Single substitutions in a minibinder directed at mitochondrial cytochrome c oxidase subunit 12

Target sequence (cytochrome c oxidase subunit 12): MSEQEDQEAPKQFTFGTVGFDARFPNTNQTKHCFQSYIDYFRCIKAKGEDFVPCKQFWHAYQSLCPMEWVERWDEQRENGTFPAPI

Starting sequence of the 93-residue minibinder: SRLEELREIVRRHIPLFERLRRAAAGNPKLAKIYSRIIETMRKLVKTEDLERIIIRLHYIGRLQRRAIRAAGPNSGEVRRIAREFVREVEALQ

Backbone model:
Amino acid sequence: MSEQEDQEAPKQFTFGTVGFDARFPNTNQTKHCFQSYIDYFRCIKAKGEDFVPCKQFWHAYQSLCPMEWVERWDEQRENGTFPAPI
Amino acid sequence: SRLEELREIVRRHIPLFERLRRAAAGNPKLAKIYSRIIETMRKLVKTEDLERIIIRLHYIGRLQRRAIRAAGPNSGEVRRIAREFVREVEALQ
């Protein structure tokens, strides 16, 4: 039988842009977005994908970063051209 | 369970992306994107942890968008497959 956690989780399956709002540009939010992205991947590399505290960084970058930036950065990491150490 | 229903949706879509990859043989960038979609889907169906499933599902969505852009004028089939995937997943919510 599915638990309450399963039912709440499906809402997170939706796709779309989350986080960044062009009406409220903020250099601190942009830096926060980028740093959270880096922190997530550094965290899982160092601690493993199952290390619970890493997920705070995933939620942060998922919320703060424009999807197009995340897509570009994902490609750069995959190709070895990402501009920061991971 | 809803997680097993999600795994079944993902499992059924793997062959569709394998077919798309074969059709993209003349477009190495696109074929590589399809390979990563397939790899991520295969990992998802073997994943027990809900949070990792969600993370992988979001990554699949971003890869699908990248594939659509890389396919350009020939994106009709991948758009239809991606739209159906999203619709099936959203129906579980």
């Amino acid at each position: 039988m599915s638990e309450q956690e399963d039912q709440e989780a499906p809402k997170q399956f939706t796709f779309g842009t989350v986080g960044f709002d062009a009406r409220f540009p903020n250099t601190n939010q942009t830096k926060h977005c980028f740093q959270s992205y880096i922190d997530y991947f550094r965290c899982i590399k160092a601690k493993g994908e199952d290390f619970v505290p890493c997920k705070q960084f995933w939620h942060a970058y998922q919320s703060l970063c424009p999807m197009e930036w995340v897509e570009r950065w994902d490609e750069q990491r995959e190709n070895g051209t990402f501009p920061a150490p991971i | 369970s809803r997680l097993e229903e999600l795994r079944e949706i993902v499992r059924r879509h793997i062959p569709l992306f394998e077919r798309l990859r074969r059709a993209a043989a003349g477009n190495p960038k696109l074929a590589k994107i399809y390979s990563r979609i397939i790899e991520t889907m295969r990992k998802l169906v073997k994943t027990e942890d809900l949070e990792r499933i969600i993370i992988r599902l979001h990554y699949i969505g971003r890869l699908q968008r990248r594939a659509i852009r890389a396919a350009g004028p020939n994106s009709g089939e991948v758009r239809r497959i991606a739209r159906e995937f999203v619709r099936e997943v959203e129906a579980l919510q």

The site on the target is mostly helical. It includes an acidic stretch (E71, D74, E75 and E78), nonpolar side chains (W58, M67 and V70), an acidic loop (E49 and D50) and a flanking loop around F13. The starting binder meets it mainly through helix 3, with help from helices 2 and 4. All structures here are computed, and every gain, loss or neutral effect is likewise an estimate rather than a measurement. Each mutant is compared with the parent sequence, meaning the best design up to that point.

In the K29→R mutant, predicted binding is weaker than in the parent sequence. Binder K29, on helix 2, only grazes target E75. Arginine keeps the positive charge on a broader headgroup, which might be expected to suit a glutamate, but the mutant cannot be placed reliably on the target. So marginal an original contact does not explain the decline, and K29 is kept.

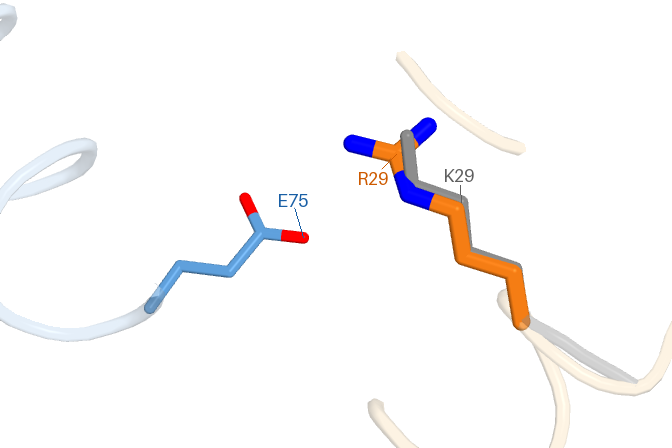
K29→R is laid onto the parent pose near target E75, with the old side chain in gray, the new one in orange and target residues in blue. These views use one predicted model apiece and draw its polar contacts as dashes; the description keeps to bonds found in a majority of the models.

When R36→L is made, predicted binding goes up sharply. Binder R36, also on helix 2, lies against target E78 and forms a salt bridge with it. Leucine gives up the bridge but still rests on E78, and new contacts appear from binder I54, H58 and R66 to target G16, F13 and E71, respectively. The bridge may be redundant because binder R66 also pairs with E78, and a shorter, helix-favoring side chain may let the surrounding interface settle. R36→L is carried forward.

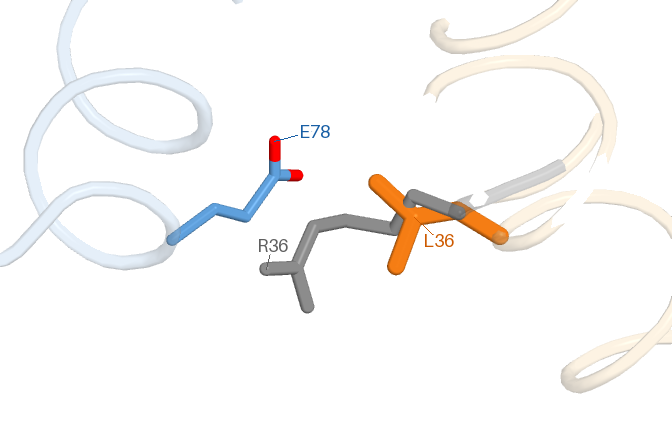
R36→L is shown with target E78.

Edited by H58→N, the binder is expected to bind less strongly. Binder H58, on helix 3, touches target F13, W58 and Q62 and hydrogen-bonds to Q62. Asparagine preserves these interactions and adds a hydrogen bond to the F13 backbone. Elsewhere, binder V86 gains target P10, but binder I54, L57 and R79 lose their contacts with target G16, F15 and the Q7 backbone. In this parent, the looser hold on the flanking loop may outweigh the added bond, and H58 stays.

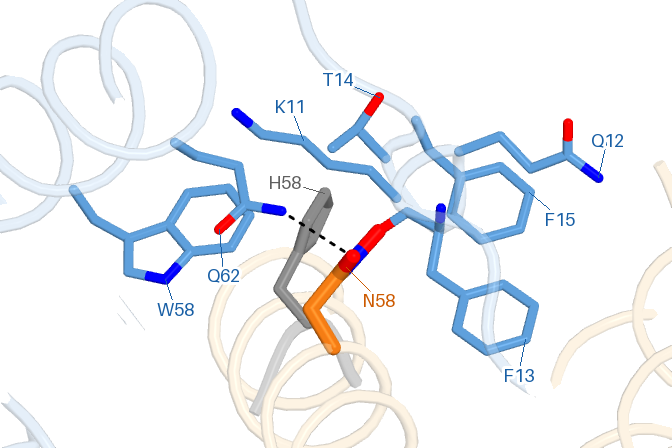
H58→N is shown with target K11 through F15, W58 and Q62.

L50→P leaves predicted binding about where it was. Neither leucine nor proline at this binder position makes a persistent contact with the target. Proline usually disrupts helices, but position 50 lies at the start of helix 3, where its ring is probably easier to accommodate. The parent sequence is unchanged.

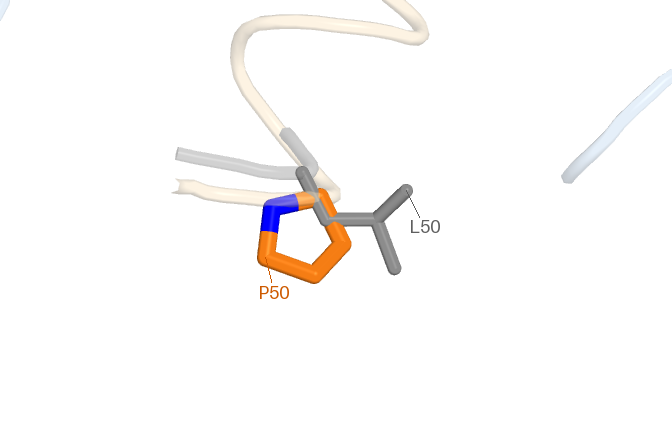
L50→P is shown with no target residue near enough to be drawn.

With I55→K included, the binder is predicted to fall far short of the parent sequence. Binder I55, on helix 3, sits against the indole ring of target W58, and the lysine mutant has no dependable docked arrangement. Replacing a branched hydrocarbon with a flexible, charged side chain probably spoils a nonpolar contact that helps seat the helix. I55 is retained.

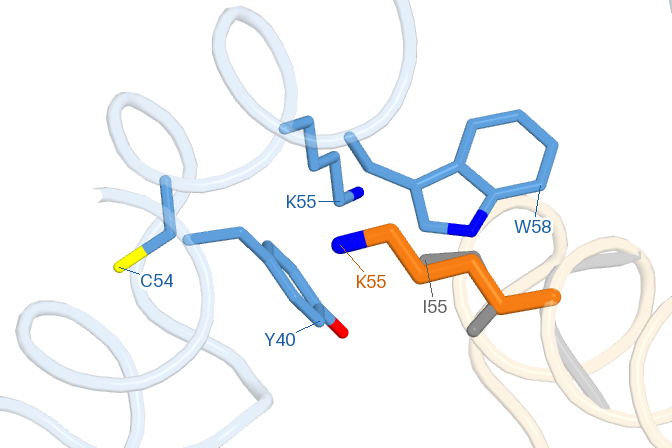
I55→K is laid onto the parent pose among target Y40, C54, K55 and W58.

On assessment, E90→A performs like the parent sequence in predicted binding. Binder E90, on helix 4, hydrogen-bonds to target T14 and to the backbone of T14 and F15. Alanine makes no lasting contact, the pose shifts, and binder I54, L57 and I68 part from target G16, F15 and P10. That these losses cost so little suggests that this particular grip on the flanking loop is dispensable. The substitution is not adopted.

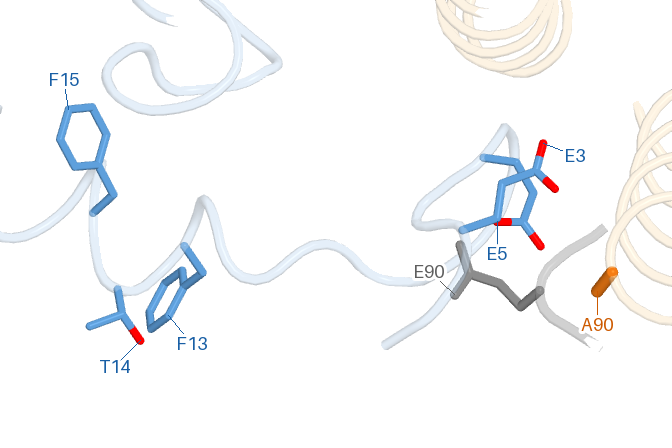
E90→A is shown with target E3, E5, F13, T14 and F15.

In the R62→Y mutant, the computed association is much weaker than in the parent sequence. Binder R62, on helix 3, runs along target M67, V70 and E71 and forms a salt bridge with D74. No convincing complex is obtained with tyrosine. Arginine appears to serve two purposes here, offering a long aliphatic stem to the nonpolar residues and a charged tip to the aspartate, a combination that a rigid, neutral ring cannot reproduce. R62 remains.

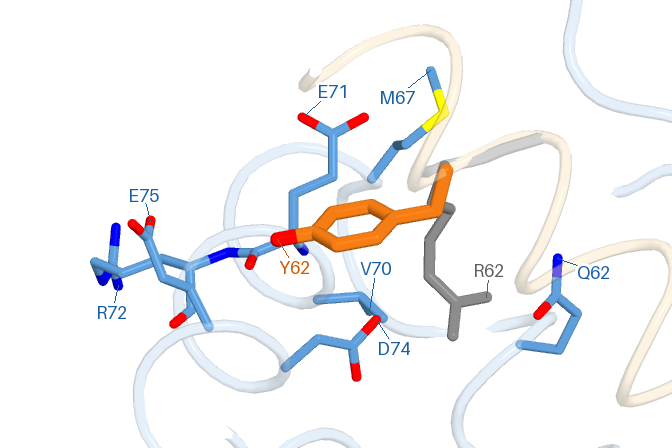
R62→Y is laid onto the parent pose near target M67, V70, E71 and D74.

When R52→L is introduced, predicted binding rises by a large margin. Binder R52, early in helix 3, contacts target E49 and D50 and forms salt bridges with both. Leucine touches only E49. The pose shifts, and binder I54, H58 and I68 let go of target G16, F13 and P10. These losses do not themselves explain the gain. One possibility is that exposed salt bridges contribute little, while a compact nonpolar side chain allows a better overall seating. The parent sequence now carries R36→L/R52→L.

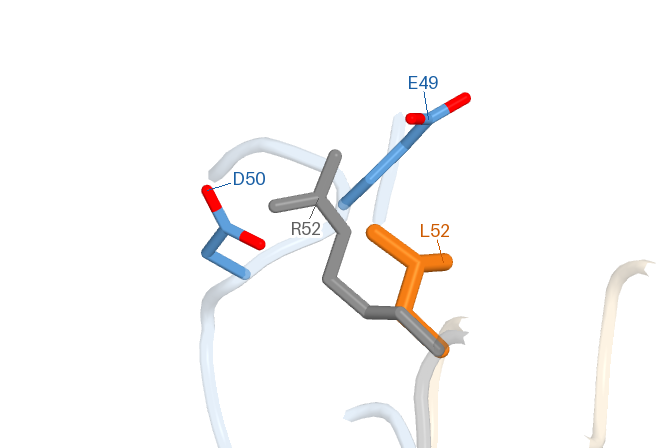
R52→L is shown with target E49 and D50, the old binder being laid onto the new pose.

If the new parent is edited by H58→N, it is expected to bind about as strongly. Binder H58 now touches target E8, W58 and Q62. Asparagine loses E8 and the pose moves, but the W58 contact and the hydrogen bond to Q62 survive. The earlier penalty for this substitution therefore seems to depend on context, perhaps because position 58 no longer leans on target F13. H58 is kept.

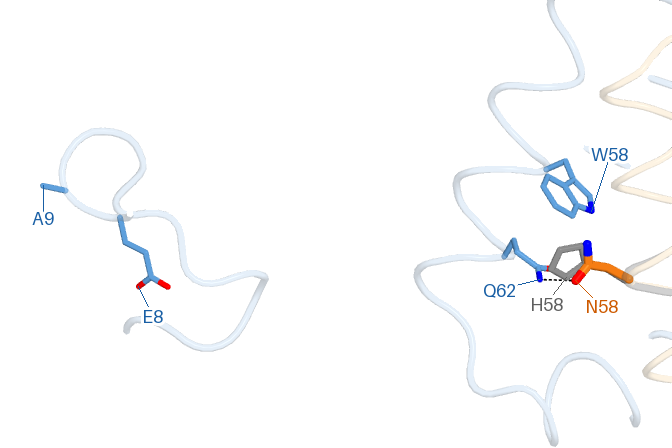
H58→N is shown with target E8, A9, W58 and Q62.

L52→F pushes predicted binding downward. Where binder L52 touches only target E49, phenylalanine spreads across E49, D50, F51, V52 and K55. The pose shifts, binder K43 gains a salt bridge to target E49, and binder R56 gains one to D50 along with a hydrogen bond to the E49 backbone. A richer set of contacts is thus no guarantee of improvement, and the bulky ring may pull the binder away from a better placement. L52 stays.

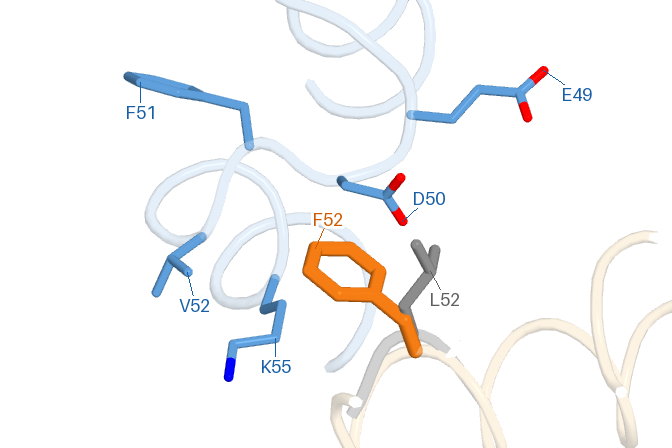
L52→F is shown with target E49, D50, F51, V52 and K55, the old binder being laid onto the new pose.

With Q93→D in place, predicted binding tracks the parent sequence closely. Q93, the binder's C-terminal residue, just brushes target P10 and K11. Aspartate forms no stable contact, even with that lysine nearby, and binder R62 loses its contact with target M67. The chain end appears to contribute little, and the substitution is not retained.

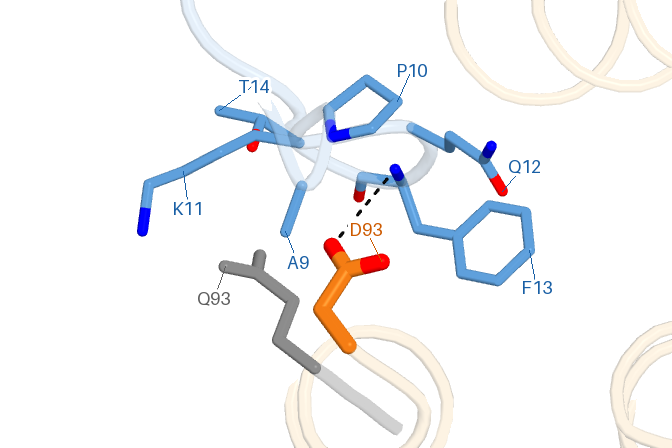
Q93→D is shown with target A9 through T14.

When R65→K is assessed, the binder underperforms the parent sequence in predicted affinity. Binder R65, on helix 3, lies against target M67 and E71 and forms a salt bridge with E71. Lysine keeps the bridge but loses the close packing against both residues, and the pose shifts. Charge alone seems insufficient here, with arginine's longer reach and flat guanidinium group probably supplying useful surface. R65 is kept.

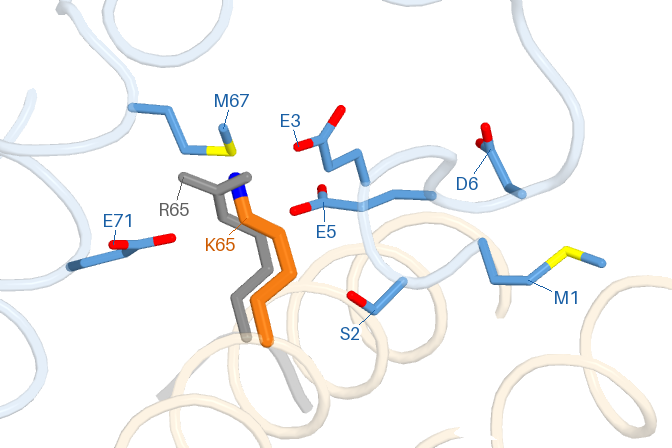
R65→K is shown with target M67, E71 and several N-terminal target residues.

In the L63→I mutant, modelled binding is weaker than in the parent sequence. Binder L63, on helix 3, has only a glancing contact with target E78, and isoleucine has no consistent one. The pose shifts, binder K32 loses its hydrogen bond to target N79, and binder L36 and R62 lose contact with E78 and M67. The effect is probably indirect, as branching close to the backbone may disturb how helix 3 sits against helix 2. L63 remains.

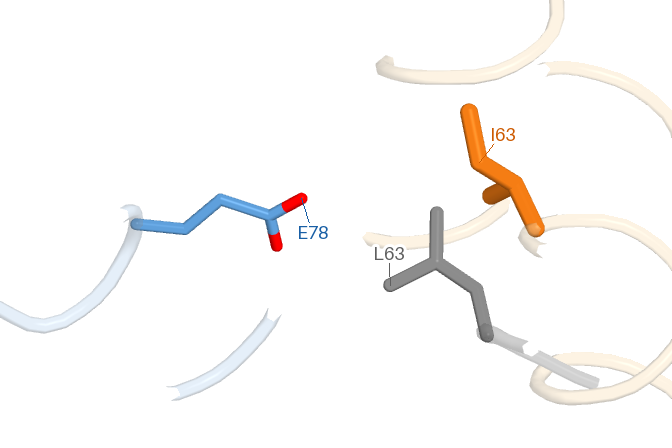
L63→I is shown with target E78.

When E90→A is made in the current parent, predicted binding stays put. Binder E90 now only skims target Q7, and alanine makes no sustained contact. Although the pose shifts, the result agrees with the earlier one in suggesting that this glutamate adds little. The parent sequence is unchanged.

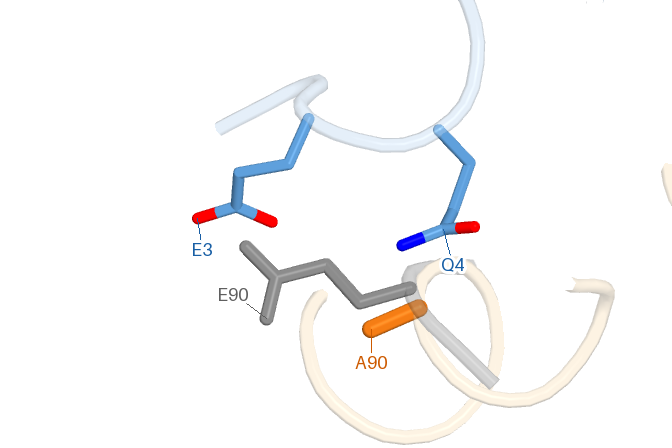
E90→A is shown with target E3 and Q4, the old binder being laid onto the new pose.

If this parent is edited by I55→K, it is expected to bind far less strongly. Binder I55 still rests on target W58. Lysine reaches both W58 and Y40, but the pose shifts and the salt bridge from binder D49 to target K55 breaks. Burying a charge among aromatic rings, close to a target lysine, is a plausible cause of the large penalty in both backgrounds. I55 is retained.

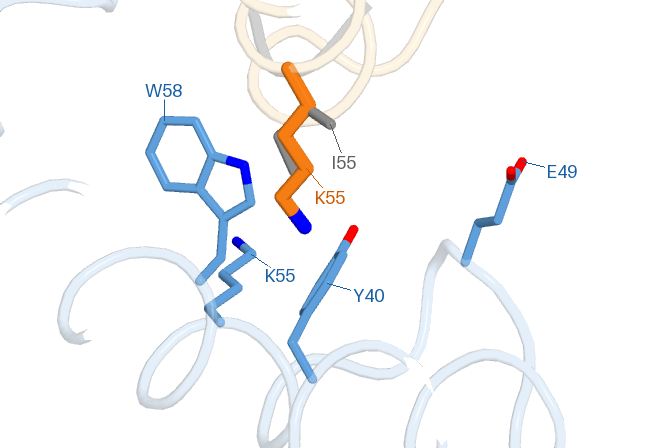
I55→K is shown with target Y40, E49, K55 and W58.

R66→N drives predicted binding steeply downward. Binder R66, on helix 3, lies across target E71 and E75 and forms a salt bridge with E78. The asparagine mutant gives no trustworthy placement on the target. A short, neutral side chain presumably can neither span these glutamates nor offset their charge, and R66 stays.

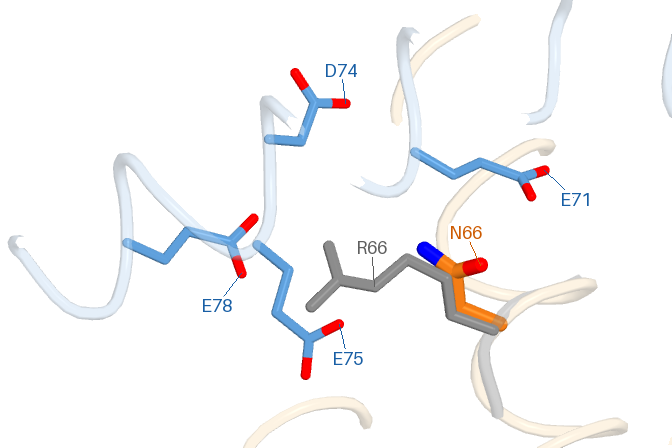
R66→N is laid onto the parent pose near target E71, D74, E75 and E78.

The best design overall is R36→L/R52→L, which has a confidently modelled interface and is predicted to bind far better than the starting binder.

Its sequence is: SRLEELREIVRRHIPLFERLRRAAAGNPKLAKIYSLIIETMRKLVKTEDLELIIIRLHYIGRLQRRAIRAAGPNSGEVRRIAREFVREVEALQ

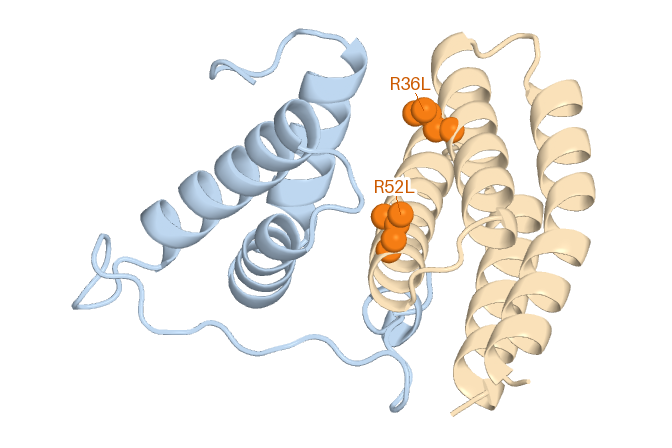
The whole final complex is shown with the target in pale blue, the binder in pale orange and the substituted side chains as orange spheres.

For this target, the predictions favor a helix that presents arginines to the acidic stretch and a nonpolar side chain to target W58. Binder R62, R65 and R66 appear to carry the acidic side of the interface by combining salt bridges to target D74, E71 and E78 with packing along their length, while binder I55 supplies the nonpolar contact. Binder E51, R56, Y59 and R69 add polar interactions in the model but are untested. At binder positions 36 and 52, leucine is favored over arginine even though both face acidic residues. Keeping K29 and L63 is favored, H58 matches or exceeds asparagine, and positions 50, 90 and 93 tolerate the substitutions tried. The predictions argue most strongly against lysine at 55, tyrosine at 62 and asparagine at 66. They also disfavor phenylalanine at 52 and the seemingly conservative swaps at 29, 63 and 65.